# Fitting a nanobody to a LytTR family regulator

How does a binder grip a patch that mixes greasy side chains, exposed backbone and charges of both signs? Burying nonpolar surface is rewarding, but polar groups that lose their water need new partners. This is the problem posed by a site on a LytTR family transcriptional regulator from Eubacteriales.

Target sequence: MKVDIRIDPACGEPAVTITAPALTDEIKALAARLEGGAALVGWDGARAVPLEEADILRCYGEEKGVRVQTPGGVYDLKERLYELEARLDRHAFARISHSEIVNLRKITALDLSLTGTIRITLAGGTVCYASRRYVKKIKEALGL

Starting nanobody: EVQLVESGGGLVQAGGSLRLSCVASGITGDLENYAWYRQPPGNERDWVATIFGILKVYADSVKGRFTVSRDNAKNTLYLQMNSLEPEDTATYYCWDKERNIWGQGTLVTVSS

The predicted pose of the binder on its target:
């Protein structure tokens, strides 16, 4: 394993990026030791990026799989949405449609005036809509 | 064990103001997901306001008049109530949503 350390005085917080040809059990274990627990890993092509749950804005499904949006970028995930729903903190994350999970702690605004949906604005300005089937669950999660 | 104690209720004239407090004992960390509810005499408990992370949401009937806030250093949630109306008369409850814990309530009476 090759290690390259770069010191950047403009860097706000230290970060670790693991670049590997595949997500092996060895890479998963390394990420877990760095975080003190099992890590969620995002993929930028072949590059593995350990993810902090607190930084996640949302996870969503597209034609080619599941993606995660963070302030640092959008990455591919290997997990399916139902696996993420079971794994992520249920007090902080909620499914808002069959294809999308949001971080409730990153919500900056809600529009509750719409019939059959909730318009959700996340930190950074991303707008999402809860589908009709999930409106009640989102309200319950937010204590509404 | 977590306990919530509301205070600051009382009798106030219409047009007046009150600030309610909810002290959360036994909490470690920040007050993340809390709500104010109220129960008018002889009626069901109604949602008033929620604070969740940085999000603040209000019922339409109080929007522009009430403000929710918190002081994590004091483990205290606040409800500032301005321009009070007789219809605001109720027992006000603080709710810790994550733990499903309610306070005992504080009575607000608004006279005309």
């Amino acid at each position: 394993m090759k290690v390259d350390i770069r010191i950047d005085p403009a860097c706000g917080e230290p970060a670790v990026t693991i670049t590997a040809p595949a997500l092996t059990d060895e890479i998963k274990a390394l990420a877990a030791r760095l975080e003190g627990g099992a890590a969620l890993v995002g993929w930028d092509g072949a590059r593995a990026v350990p993810l902090e749950e607190a930084d996640i804005l949302r996870c969503y499904g597209e034609e080619k799989g599941v993606r995660v949006q963070t302030p640092g970028g959008v990455y591919d995930l290997k997990e399916r949405l139902y696996e993420l729903e079971a794994r992520l903190d249920r007090h902080a994350f909620a499914r808002i449609s069959h294809s999308e999970i949001v971080n409730l702690r990153k919500i900056t605004a809600l529009d509750l005036s719409l019939t059959g949906t909730i318009r959700i604005t996340l930190a950074g300005g991303t707008v999402c809509y809860a589908s009709r089937r999930y409106v009640k669950k989102i309200k319950e999660a937010l204590g509404l | 064990e977590v306990q919530l104690v509301e205070s600051g209720g009382g009798l106030v004239q219409a047009g007046g103001s009150l600030r309610l407090s909810c002290v959360a004992s036994g909490i470690t960390g920040d007050l993340e997901n809390y709500a104010w509810y109220r129960q008018p005499p002889g009626n069901e408990r109604d949602w008033v306001a929620t604070i969740f992370g940085i999000l603040k949401v209000y019922a339409d009937s109080v929007k522009g008049r009430f403000t929710v806030s918190r002081d994590n250093a004091k483990n205290t949630l606040y409800l500032q109530m301005n321009s009070l109306e007789p219809e605001d008369t109720a027992t006000y409850y603080c709710w810790d949503k994550e733990r499903n814990i309610w306070g005992q309530g504080t009575l607000v009476t608004v006279s005309s």

Residues are numbered sequentially along each chain, without an antibody numbering scheme. All structures and binding effects described here are computed, and none is measured.

At the start, the binder's CDR2 loop lies against target residues from L104 to L110. Its CDR1, CDR3 and framework help surround the target's C-terminal end, E140 to L144. Each round mutates the running best, initially the starting nanobody, and is compared with it.

## Round 1: What does L to I at position 55 do?

Result: Predicted binding is reduced. In CDR2, L55 rests against target I107, A109 and L110, whereas the isoleucine variant cannot be placed with confidence. Isoleucine is equally greasy but branches closer to the backbone, so shape probably matters here.

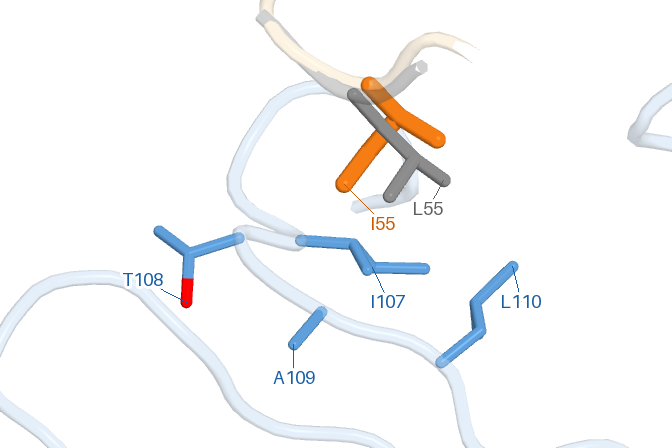
L to I at position 55 beside target I107 to L110, with the old side chain gray, the new one orange and target residues blue. These views use one predicted model apiece and draw its polar contacts as dashes; the description keeps to bonds found in a majority of the models.

## Round 2: How does V to I at position 57 fare?

Result: Predicted binding is essentially unchanged. This CDR2 side chain keeps target L110 and now reaches L112, while binder K97 loses touch with target A141. The extra carbon seems to fit without net benefit, and V57 stays.

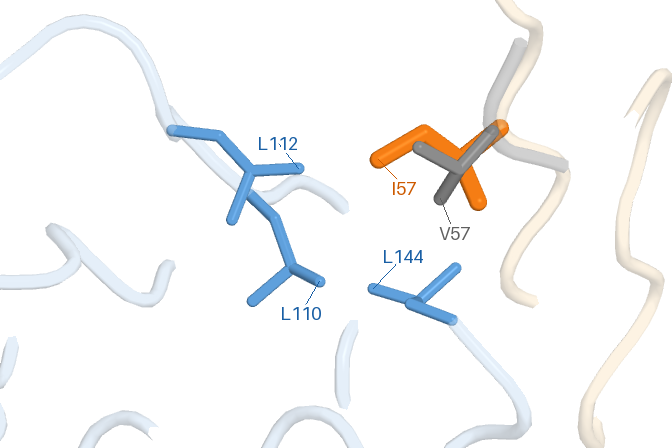
V to I at position 57, with target L110, L112 and L144.

## Round 3: What follows from L to H at position 55?

Result: The mutation is disfavored by the calculation. No reliable binding arrangement emerges. A flat, polar ring is probably a poor substitute for leucine against the nonpolar target residues I107, A109 and L110.

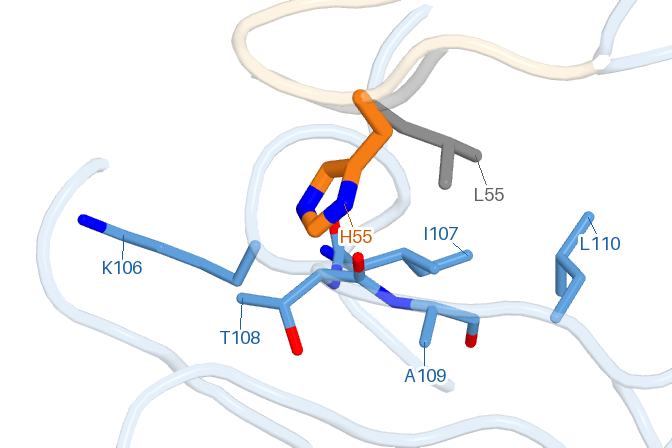
L to H at position 55, overlaid on the earlier design's pose, with target K106 to L110.

## Round 4: What about K to Y at position 97?

Result: Predicted affinity decreases. In CDR3, K97 hydrogen-bonds to the backbone of target E140 and lies along A141 and G143. With tyrosine the docking becomes uncertain, perhaps because a rigid ring cannot follow this surface as a flexible, charged lysine does.

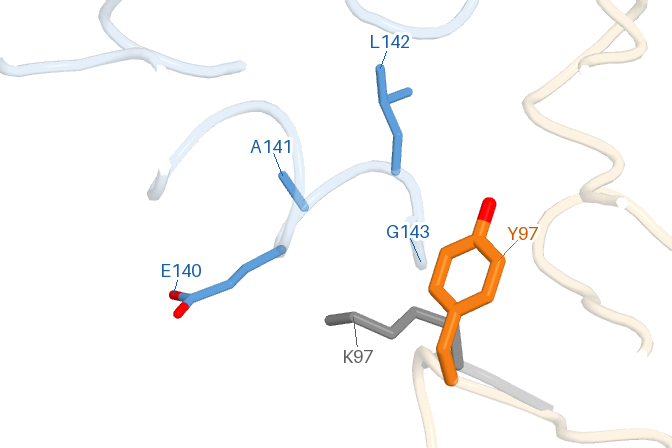
K to Y at position 97, overlaid on the earlier design's pose, with target E140 to G143.

## Round 5: What is the effect of E to Y at position 32?

Result: The mutation is predicted to destabilize the complex. E32, in CDR1, only grazes target R105, yet the tyrosine variant has no dependable pose. So light a contact explains little, though a negative charge may be useful near that arginine.

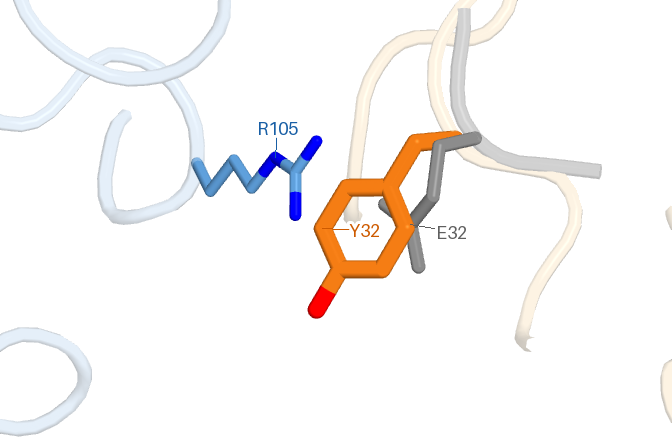
E to Y at position 32, with target R105.

## Round 6: How does E to W at position 32 compare?

Result: Tryptophan is computed to be unfavorable. Aromatic rings can stack against arginine, but no trustworthy model shows this with target R105. As with tyrosine, either the lost charge or the added bulk could be responsible.

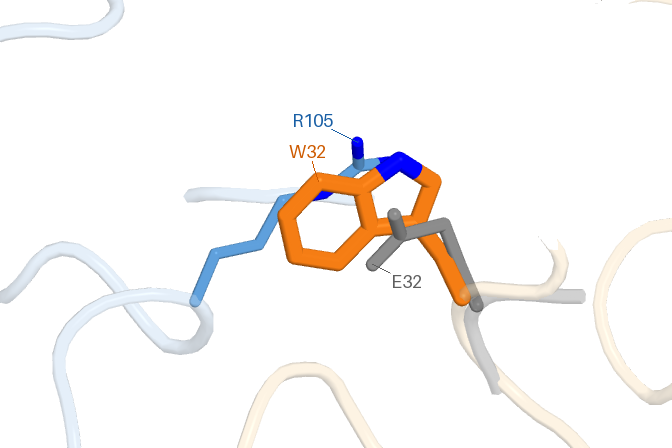
E to W at position 32, with target R105.

## Round 7: What happens with F to L at position 52?

Result: Predicted affinity falls. The F52 ring in CDR2 spans target L104, R105 and L142, and the smaller leucine leaves the binder's placement in doubt. The starting design may depend on that broad nonpolar contact.

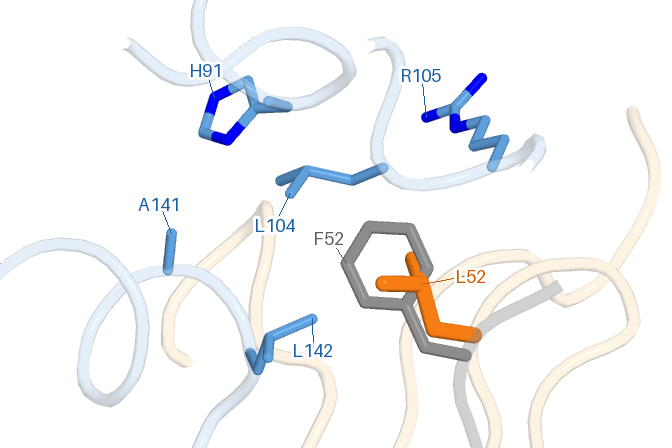
F to L at position 52, with target residues including L104, R105 and L142.

## Round 8: What do E to L at position 32 and L to M at position 55 do together?

Result: The pair is disfavored by the calculation, and no convincing complex forms in the model. The binder gives up both the acid near target R105 and the branched side chain against I107, A109 and L110. Neither mutation is tested alone, so the loss cannot be assigned.

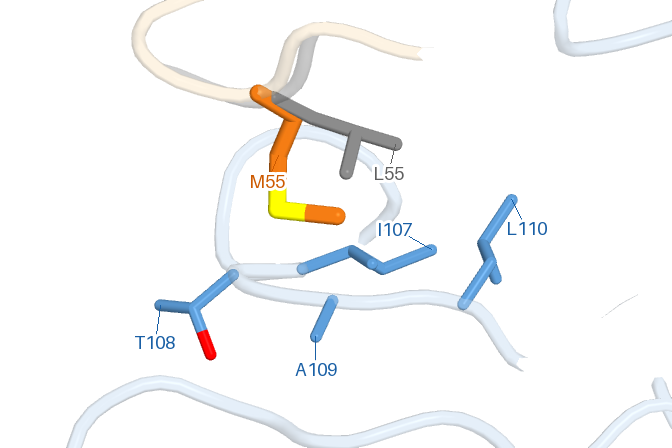
L to M at position 55, overlaid on the earlier design's pose, with target I107 to L110.

## Round 9: What does N to H at position 33 do?

Result: Predicted binding is improved. In CDR1, N33 hydrogen-bonds to the backbone of target A141. Histidine bonds to the backbone of L142 instead and also leans against that residue. The ring probably helps by offering both a polar partner and a packing surface. H33 joins the running best.

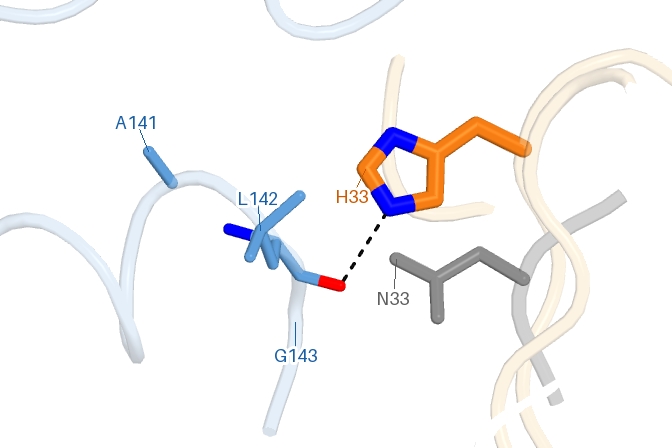
N to H at position 33, with target A141, L142 and G143.

## Round 10: How do I to N at position 54 and L to K at position 55 fare together?

Result: Predicted affinity decreases sharply. Binder I54 touches target T108, beside the contacts of L55 with I107, A109 and L110. With both replaced, the model finds no secure pose. Bringing an amide and a charge to this largely nonpolar stretch is plausibly costly, though this round cannot separate the two.

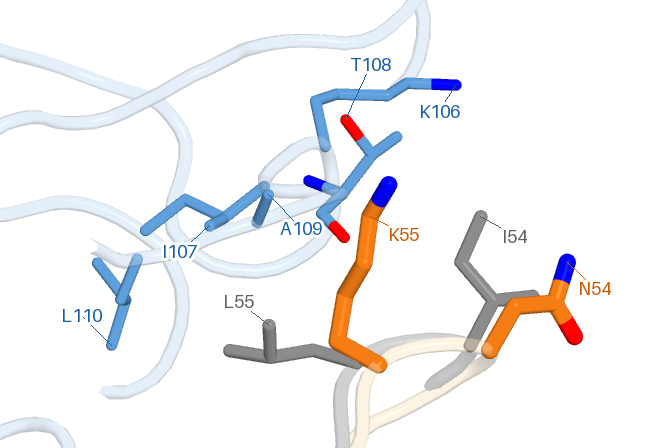
I to N at position 54 and L to K at position 55, overlaid on the earlier design's pose, with target K106 to L110.

## Round 11: What does L to I at position 55 do alongside H33?

Result: The mutation is again predicted to destabilize the complex. Leucine's fit against target I107, A109 and L110 gives way to an unresolved pose, reinforcing the inference that greasiness alone is insufficient here.

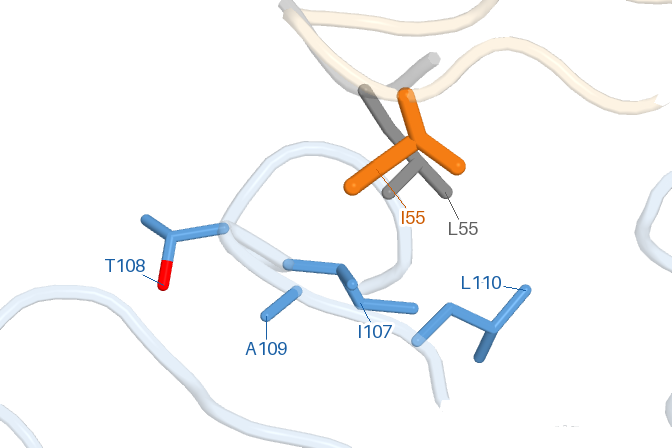
L to I at position 55, with target I107 to L110.

## Round 12: What comes of E to R at position 98?

Result: The charge reversal is favored by the calculation. E98, in CDR3, forms a salt bridge with target R105. Arginine instead lies against target H91, with its positive charge close to R105. Meanwhile binder E32 takes up a salt bridge with R105, and binder K97 loses target A141. The new contacts may outweigh the repulsion, although they do not fully explain the gain. R98 is carried forward.

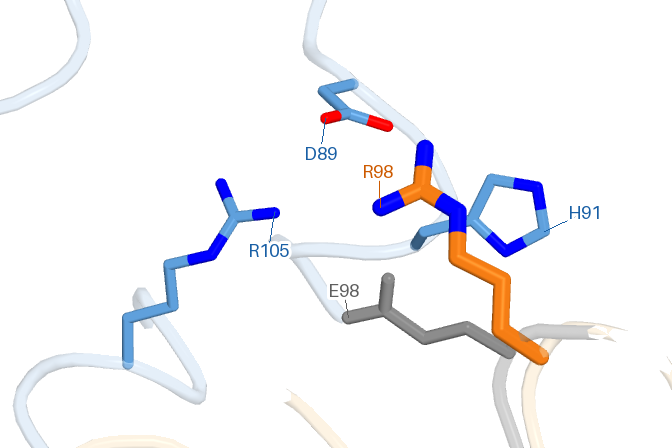
E to R at position 98, with target D89, H91 and R105.

## Round 13: What about T to V at position 50?

Result: Predicted affinity increases greatly. In CDR2, T50 hydrogen-bonds to the backbone of target G143 and touches L144. Valine swaps the hydroxyl for a methyl, losing the bond but keeping L144, which binder V57 now also contacts. A more fully nonpolar surround for that leucine appears to be worth more than the hydrogen bond. V50 enters the running best.

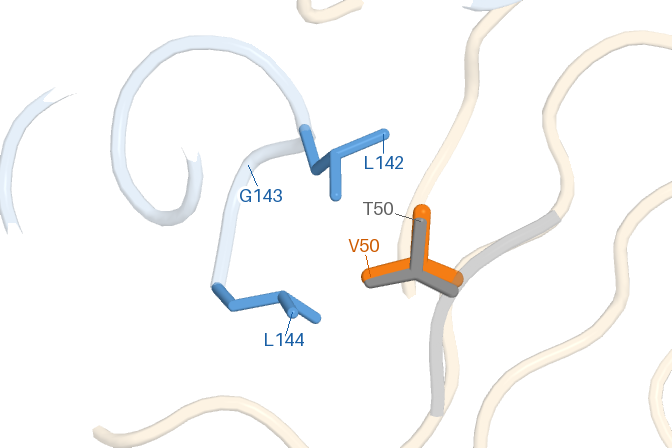
T to V at position 50, with target L142, G143 and L144.

## Round 14: What does F to L at position 52 do in the current design?

Result: Predicted binding stays about the same. Leucine keeps target L104 but gives up R105 and L142, while binder R98 gains a salt bridge with target D89. The contrast with round 7 suggests that the intervening mutations make the ring less necessary. F52 remains in the running best.

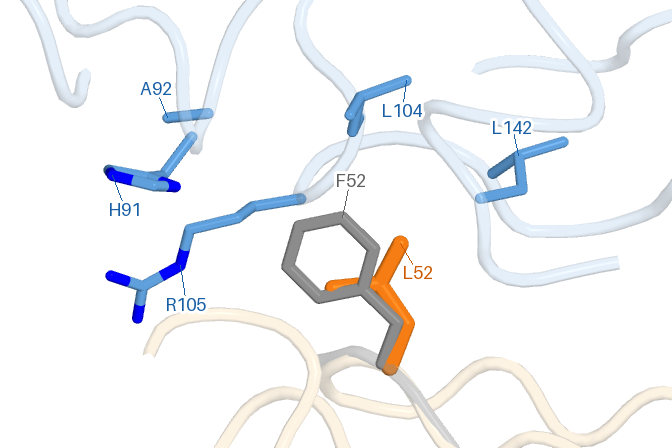
F to L at position 52, with target residues including L104, R105 and L142.

## Round 15: How does G to V at position 53 fare?

Result: The mutation is computed to be roughly neutral. G53, in CDR2, has no lasting target contact, whereas valine reaches target R105. Binder I54 gains target I107, but binder R98 loses target H91. These changes may cancel, and the mutation is not kept.

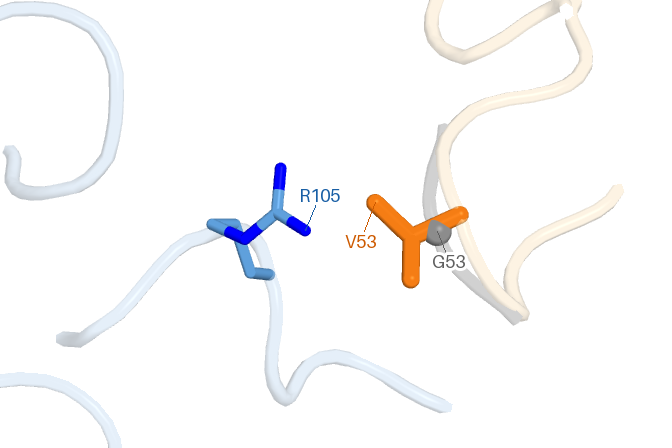
G to V at position 53, with target R105.

## Round 16: What does I to N at position 54 do alone?

Result: Predicted affinity hardly moves, and I54 stays. Asparagine drops the contact with target T108 and makes no consistent replacement, so that contact seems dispensable. This points to the lysine at binder position 55 as the likelier cause in round 10, although the surrounding design has since changed.

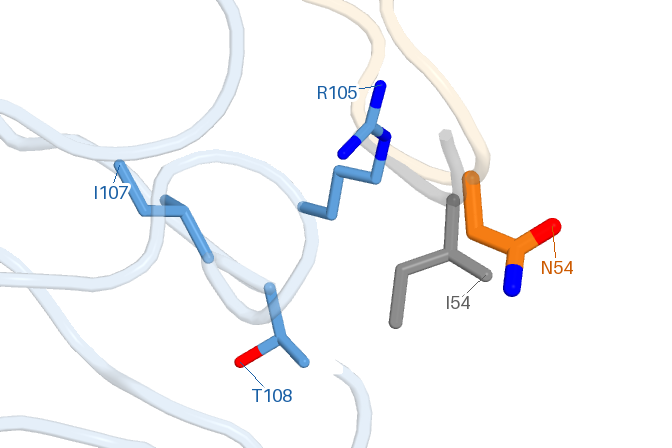
I to N at position 54, with target R105, I107 and T108.

## Round 17: What is the effect of K to H at position 97?

Result: Predicted binding is reduced. K97 now contacts only target G143. Histidine trades this for a hydrogen bond to the E140 backbone and contact with A141, while binder I54 loses target T108. The contacts give no clear reason for the decline, but both histidine and tyrosine lack lysine's flexibility and reliable positive charge.

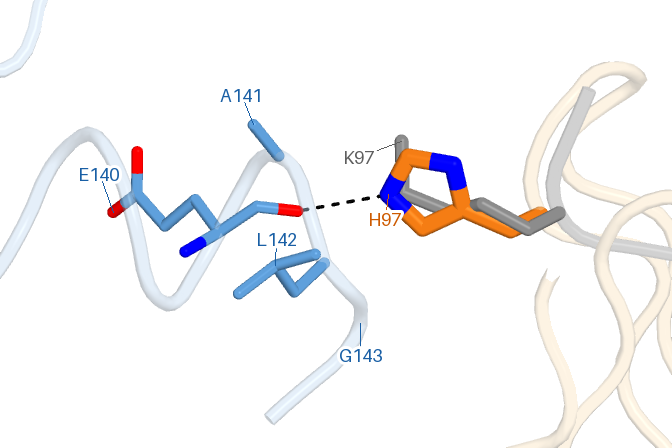
K to H at position 97, with target E140 to G143.

## Round 18: What do F to L at position 52 and G to V at position 53 do together?

Result: The pair is predicted to stabilize the complex. L52 keeps target L104 while releasing R105 and L142, and V53 supplies a contact with R105. Elsewhere, binder I54 reaches target K106, binder K97 regains target A141, and binder R98 forms a salt bridge with target D89. Each mutation alone is about neutral in this same design, so the benefit seems to need both, perhaps because they divide the ring's work between them. Both are kept.

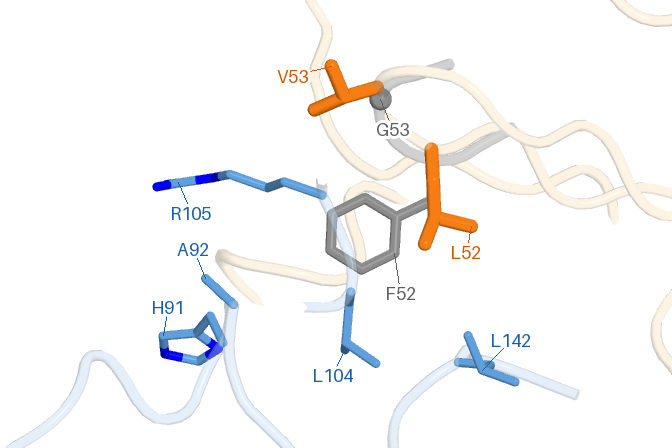
F to L at position 52 and G to V at position 53, with target residues including L104, R105 and L142.

## The final design

The best design overall carries H33, V50, L52, V53 and R98. Its predicted binding is far better than that of the starting nanobody, and its interface is modelled with confidence.

Final sequence: EVQLVESGGGLVQAGGSLRLSCVASGITGDLEHYAWYRQPPGNERDWVAVILVILKVYADSVKGRFTVSRDNAKNTLYLQMNSLEPEDTATYYCWDKRRNIWGQGTLVTVSS

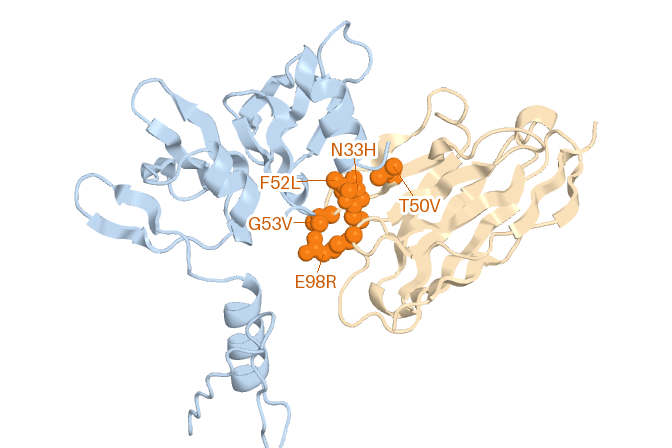
The whole final complex, with the target pale blue, the binder pale orange and side chains that differ from the start as orange spheres.

## What does this target want from a binder?

At the target's C-terminal end, the predictions favor nonpolar cover for L144 from binder W47 and V50, with valine much preferred to threonine. The nearby backbone takes hydrogen bonds from binder H33 at L142 and from framework Y37 at G143. Binder W95 and the flexible K97 also lie against this end.

Along target I107, A109 and L110, the calculations favor leucine at binder position 55. Binder L52 and V53 are favored as a pair, covering target L104 and R105. Positions 54 and 57 appear more tolerant, on the evidence of one substitution each.

Among the charges, the favored arrangement pairs binder E32 with target R105, and binder R98 with target D89 beside H91. The predictions argue against large aromatics at binder position 32, tyrosine or histidine at 97, and isoleucine, histidine or probably lysine at 55. They also favor judging neighbors together, since leucine at position 52 is computed to be unfavorable, neutral or part of a gain depending on the rest of the binder.